Substitutions in a minibinder against ribonuclease P protein

The target is the ribonuclease P protein component from a Flavobacteriales bacterium.

Target sequence: MELNYVFPKSEKLTHQKLFDVLFKTGNRAFQYPVLAIWSYADLQHDVRAQIGFSAPKKHFKKAHDRNRIKRWIRESYRTQSGDLKNTLLQKNKQIVIHFITVKNDNISFDLIQPKIKLLLNEITEQVMNAE

Starting binder sequence: MSEDLKKLIELLTELNKLLASEDPLDVDRFNDLIDEIHDTQKKLFESPFAAKIPLPGGPDNVLEFEIKDGKKTARVMLAGVKARWDFN

All structures here are computer predictions, and every effect on binding is judged from those modelled interfaces, not measured.

What happens with tyrosine in place of Phe30, in the binder's second helix? The parent, meaning the best design so far, is the starting binder. It has no reliable position on the target, so its residues have no known contacts.

Result: The mutant underperforms in silico and is not confidently placed either. The added hydroxyl may suit a nonpolar setting poorly, but no contacts confirm this.

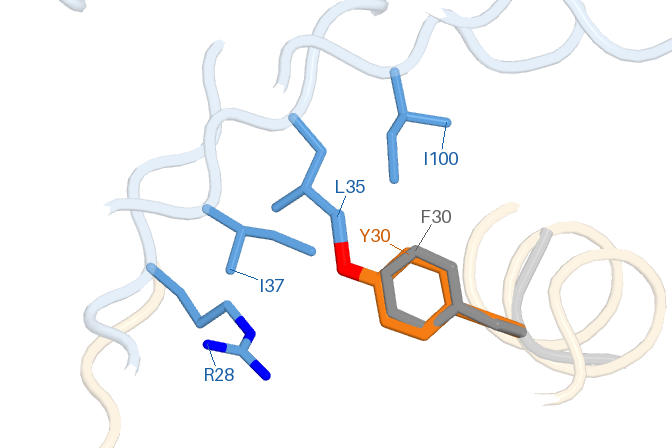
Tyrosine in place of binder Phe30 near target Arg28, Leu35, Ile37 and Ile100, with the parent overlaid on the mutant's pose, the old side chain gray, the new one orange and target residues blue. Throughout, dashed lines are the polar contacts of just the one model drawn; the text goes by what most predictions agree on, which may be fewer bonds.

How does the binder fare with tyrosine in place of Val81, on its fourth strand?

Result: The substitution is predicted to be harmless. The larger, aromatic side chain leaves the docking unresolved, and the parent stays.

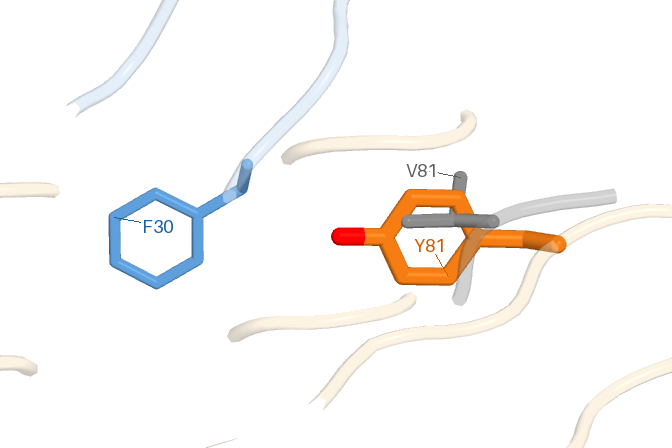
Tyrosine in place of binder Val81 near target Phe30, with the parent overlaid on the mutant's pose.

What about glutamine in place of Phe87, near the end of that strand?

Result: This is predicted to weaken binding. Losing a hydrophobic ring could cost packing within the binder or against the target, though the pose is too uncertain to tell.

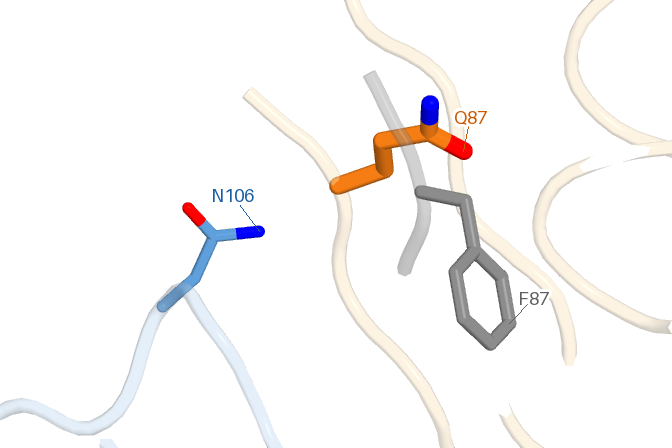
Glutamine in place of binder Phe87, with target Asn106.

What follows from phenylalanine in place of Arg84, also on the fourth strand?

Result: The mutant performs about like the parent in silico and is not kept. Trading a positive charge for a ring produces no dependable pose.

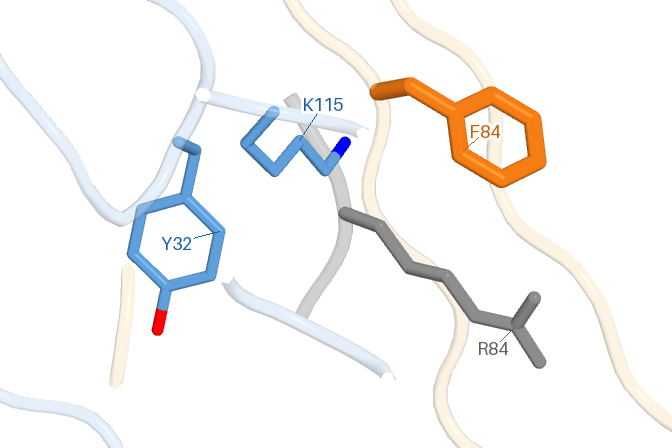
Phenylalanine in place of binder Arg84, with target Tyr32 and Lys115.

What is the effect of glutamine in place of Pro24, in the loop between the binder's first two helices, together with histidine in place of Phe30?

Result: The pair is predicted to be harmful, and the docking stays uncertain. Both substitutions of binder Phe30 bring in a more polar ring, although here a loosened loop could equally be responsible.

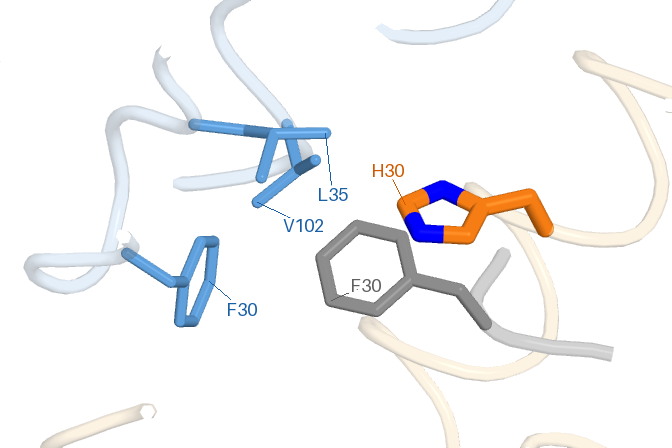
Histidine in place of binder Phe30, with target Phe30, Leu35 and Val102.

How does serine in place of Val81 compare with the parent?

Result: Predicted binding is essentially unchanged, and Ser81 makes no consistent contact with the target. Since tyrosine is also tolerated, this side chain seems to matter little in the starting binder.

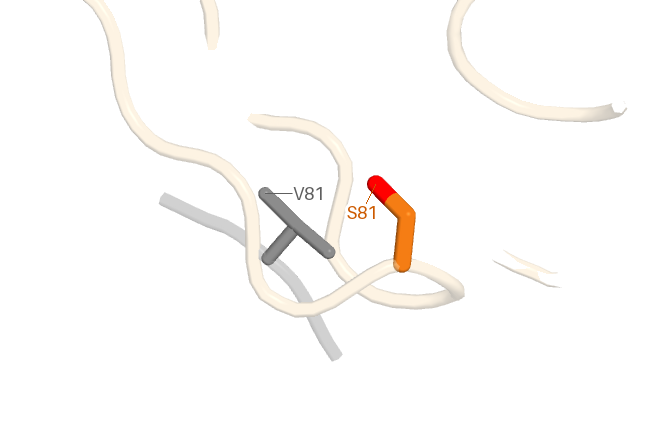
Serine in place of binder Val81, with the parent overlaid on the mutant's pose and no target residue close enough to draw.

What does glutamine in place of Leu19, in the binder's first helix, do?

Result: It underperforms in silico, again without a trustworthy pose. A polar amide may be a poor stand-in for leucine's hydrophobic bulk.

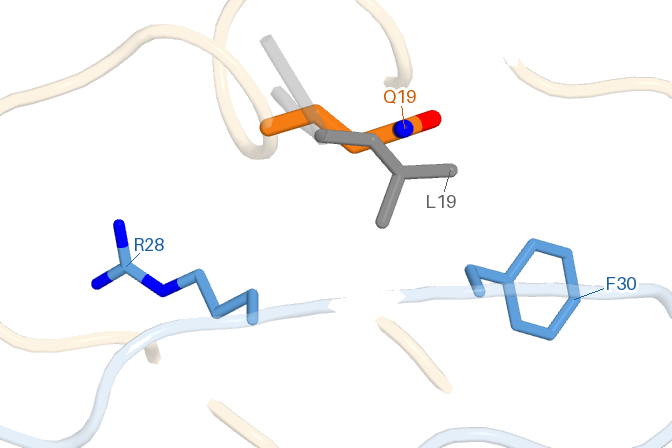
Glutamine in place of binder Leu19, with target Arg28 and Phe30.

And what of valine in place of Leu19, combined with leucine in place of Pro24?

Result: Weaker binding is predicted, with no contacts to explain it. Valine is shorter than leucine and less suited to a helix, but the loss of proline could also contribute.

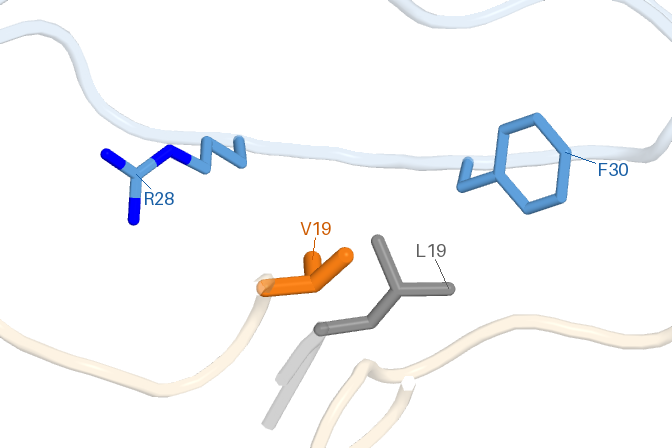
Valine in place of binder Leu19, with target Arg28 and Phe30.

How does the binder respond to valine in place of Leu25, in the same loop as Pro24?

Result: The substitution is predicted to be harmful. Leucine's particular shape may matter here, though the binder's placement remains unsettled.

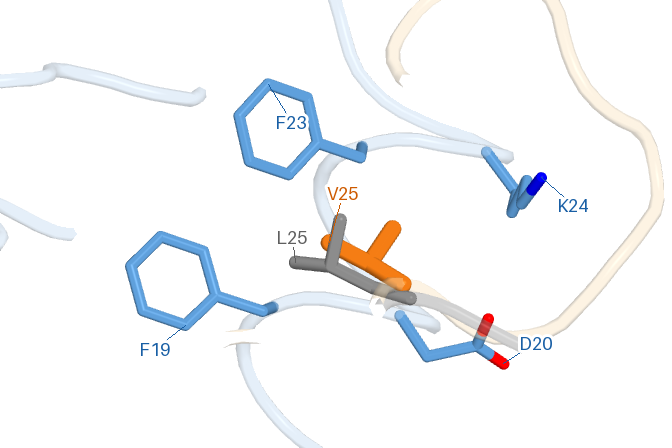
Valine in place of binder Leu25 near target Phe19, Asp20, Phe23 and Lys24, with the parent overlaid on the mutant's pose.

What comes of tryptophan in place of Ile34, in the second helix, along with leucine in place of Lys82, on the fourth strand?

Result: The parent outperforms this mutant in silico. With no credible pose, the effects of added bulk and lost charge cannot be separated.

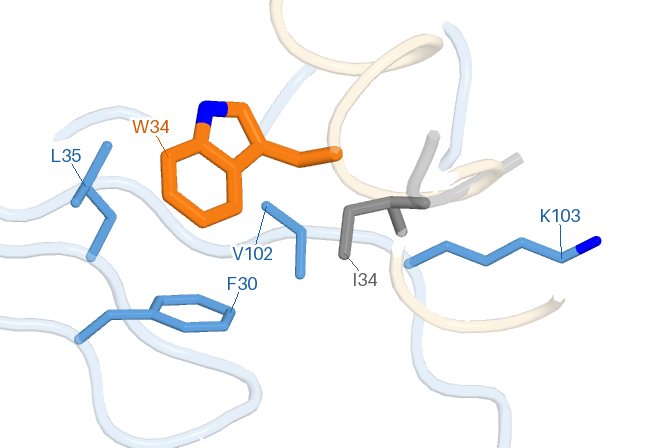
Tryptophan in place of binder Ile34, with target Phe30, Leu35, Val102 and Lys103.

What happens with proline in place of Leu15, in the first helix, and serine in place of Leu25, in the loop?

Result: Together they are predicted to weaken binding, and no clear pose emerges. Proline tends to break helices and serine removes a hydrophobic side chain, so either could be the cause.

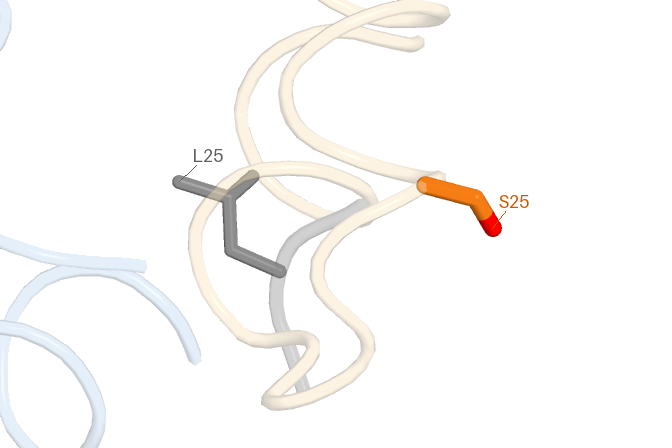
Serine in place of binder Leu25, with the parent overlaid on the mutant's pose and no target residue close enough to draw.

What is the effect of lysine in place of Glu22 and glutamate in place of Asp23, both in that loop?

Result: The mutant outperforms the starting binder in silico and becomes the parent. It now has a defined pose, in which the backbone of binder Glu23 hydrogen-bonds to target Arg28, while binder Lys22 only grazes target Lys24. Neither new side chain makes a substantial contact, so the gain may come from altered loop shape or charge, and neither can be credited alone.

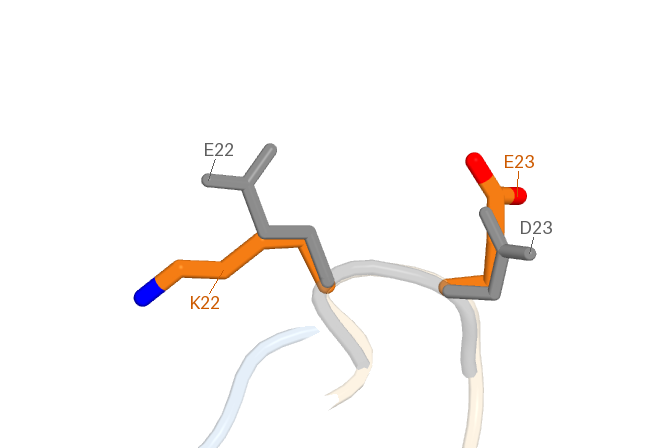
Lysine in place of binder Glu22 and glutamate in place of Asp23, with the parent overlaid on the mutant's pose and no target residue close enough to draw.

How does serine in place of Asn31 fare? In the parent, this asparagine of the second helix rests against target His59.

Result: The substitution is predicted to strengthen binding and is carried forward. Ser31 hydrogen-bonds to target His59 and lies against target Val102, while binder Val27 gains contact with target Ile100. The shorter side chain probably lets the helix settle closer while still offering the histidine a polar partner.

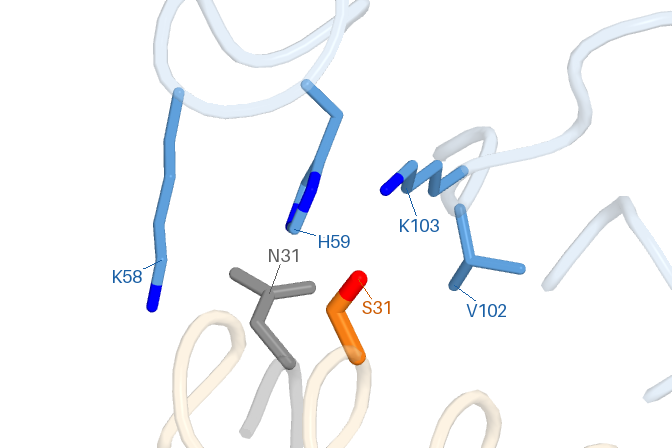
Serine in place of binder Asn31, with target Lys58, His59, Val102 and Lys103.

What about valine in place of Leu18, a first-helix residue whose backbone hydrogen-bonds to target Arg28?

Result: The prediction is neutral, so the parent stays. Val18 keeps the bond, as is plausible for a contact that needs no particular side chain. Binder Lys82 loses its contact with target Ala29 at no evident cost.

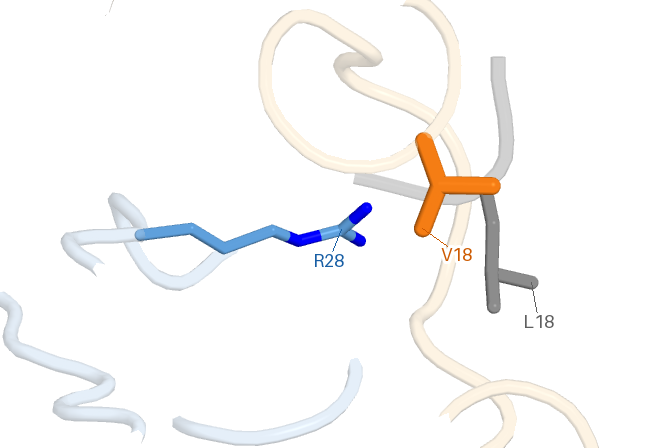
Valine in place of binder Leu18, with target Arg28.

What follows from arginine in place of Glu23 and tyrosine in place of Leu25? In the parent's loop, the backbone of Glu23 hydrogen-bonds to target Arg28, and Leu25 leans on the same arginine.

Result: The mutant underperforms badly in silico and can no longer be placed with confidence. A positive charge near target Arg28 may be repelled, or tyrosine may not fit the space that leucine fills. The two effects are not isolated.

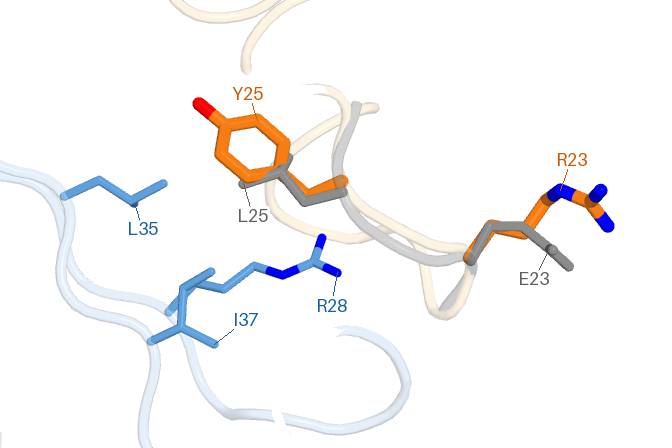
Arginine in place of binder Glu23 and tyrosine in place of Leu25 near target Arg28, Leu35 and Ile37, with the mutant overlaid on the parent's pose.

What does glutamine in place of Lys82 do? This fourth-strand lysine pairs backbone to backbone with target Phe30, forms a salt bridge with target Glu122, and touches target Ala29 and Gln126.

Result: It is predicted to be harmful. Gln82 only brushes target Phe30, and binder Arg84 also loses its backbone bond to that residue. A new salt bridge from binder Asp86 to target Lys115 does not compensate. The likely problem is that the pairing between binder and target strands comes undone, perhaps because a long, positive side chain helps position it.

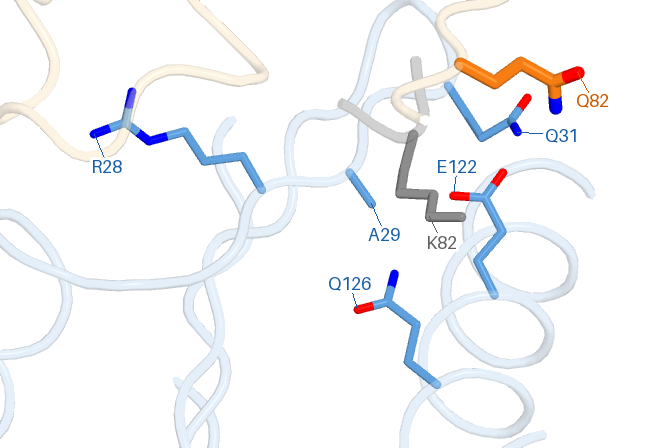
Glutamine in place of binder Lys82, with target Arg28, Ala29, Gln31, Glu122 and Gln126.

How does the binder fare with glutamate in place of Leu19, whose backbone hydrogen-bonds to target Arg28 from the first helix?

Result: Binding is predicted to weaken greatly, and the defined pose is lost. A negative charge might seem a natural match for arginine, but the parent's bond uses the backbone. Given the glutamine and valine mutants as well, leucine's side chain probably supplies hydrophobic packing that holds this part of the binder in place.

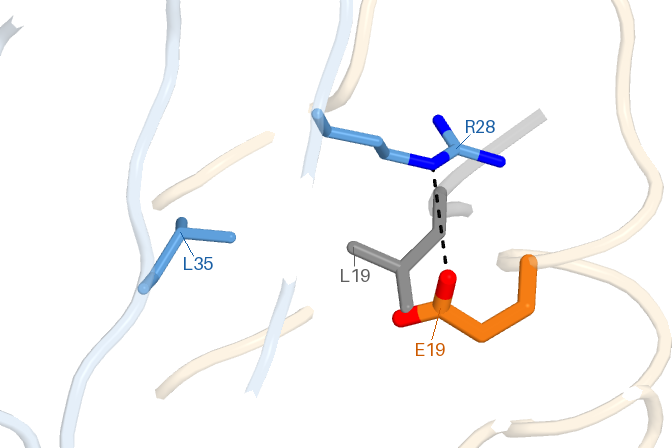
Glutamate in place of binder Leu19, with target Arg28 and Leu35.

What happens with methionine in place of Ala83, a fourth-strand residue that sits against target Phe30?

Result: The mutant outperforms the parent by a wide margin in silico and replaces it. Met83 still contacts target Phe30, and its long, flexible, nonpolar side chain probably fills space beside the ring that alanine leaves empty. The interface also shifts. Binder Pro24 meets target Phe23, binder Ser31 hydrogen-bonds to the backbone of target Lys103, and binder Asp35 forms a salt bridge with that lysine. The backbones of binder Leu18, Ser21 and Glu23 give up their bonds to target Arg28, so these appear dispensable in the new arrangement.

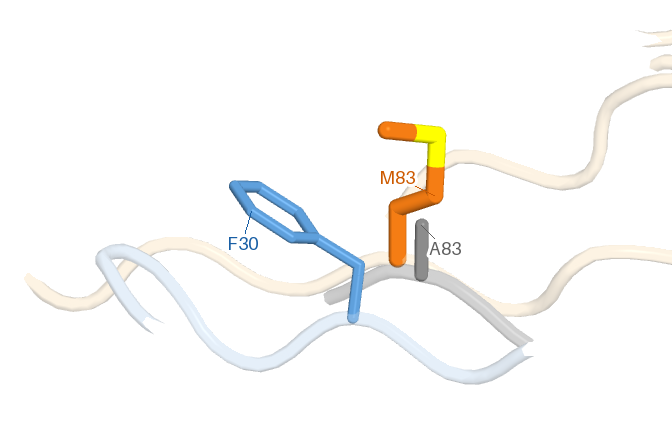
Methionine in place of binder Ala83, with target Phe30.

What is the effect of arginine in place of Lys82, which in this parent has a backbone bond to target Phe30 and a salt bridge to target Glu122?

Result: The substitution is predicted to be harmless but brings no gain, and lysine stays. Arg82 keeps the backbone bond without the salt bridge. Set beside the glutamine mutant, this suggests that strand pairing matters more than the specific link to target Glu122.

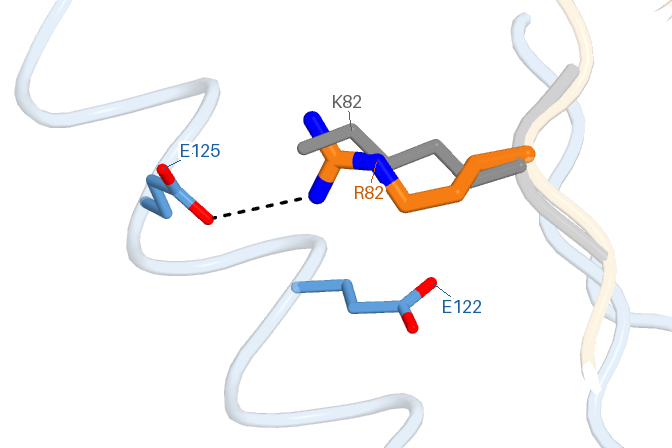
Arginine in place of binder Lys82, with target Glu122 and Glu125.

The best design overall has lysine in place of Glu22, glutamate in place of Asp23, serine in place of Asn31 and methionine in place of Ala83. It far outperforms the starting binder in silico, and its interface is predicted with confidence.

Final binder sequence: MSEDLKKLIELLTELNKLLASKEPLDVDRFSDLIDEIHDTQKKLFESPFAAKIPLPGGPDNVLEFEIKDGKKTARVMLAGVKMRWDFN

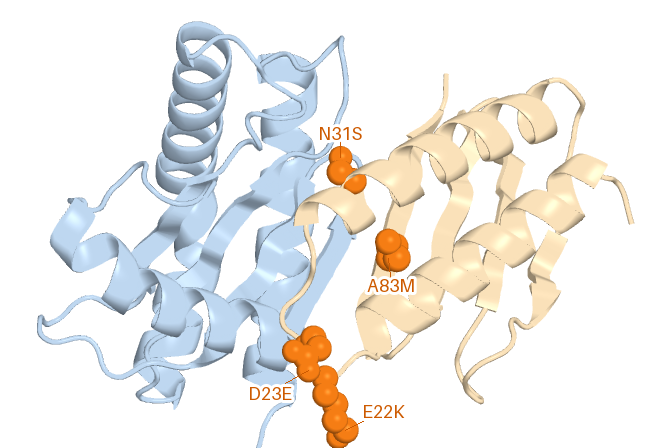
The whole final complex, with the target pale blue, the binder pale orange and the side chains that differ from the start as orange spheres.

What does this target want from a binder? The predictions favor a strand paired with its own, through backbone bonds from binder Lys82 and Arg84 to target Phe30 and from Arg84 to target Tyr32. They also favor nonpolar cover for target Phe30, supplied by binder Phe30, Ile34, Met83 and Trp85, with methionine much preferred to alanine at 83. Binder Ile34, His38 and Trp85 lie against target Tyr32, and binder Pro24 and Val27 against target Phe23.

Around this center, the models favor a small polar residue at binder position 31, facing target His59, and a long, positive one at 82. Binder Asp32, Asp35 and Asp86 pair with target Lys58, Lys103 and Lys115, respectively, although these aspartates are never varied. Leucine is preferred at binder positions 19 and 25, whose backbones bond to target Arg28 and Phe23.

The predictions disfavor polar or charged side chains at binder position 19, glutamine at 82 and, on the weaker evidence of uncertain poses, more polar replacements for binder Phe30 and Phe87. The combination of arginine at 23 and tyrosine at 25 is also strongly disfavored.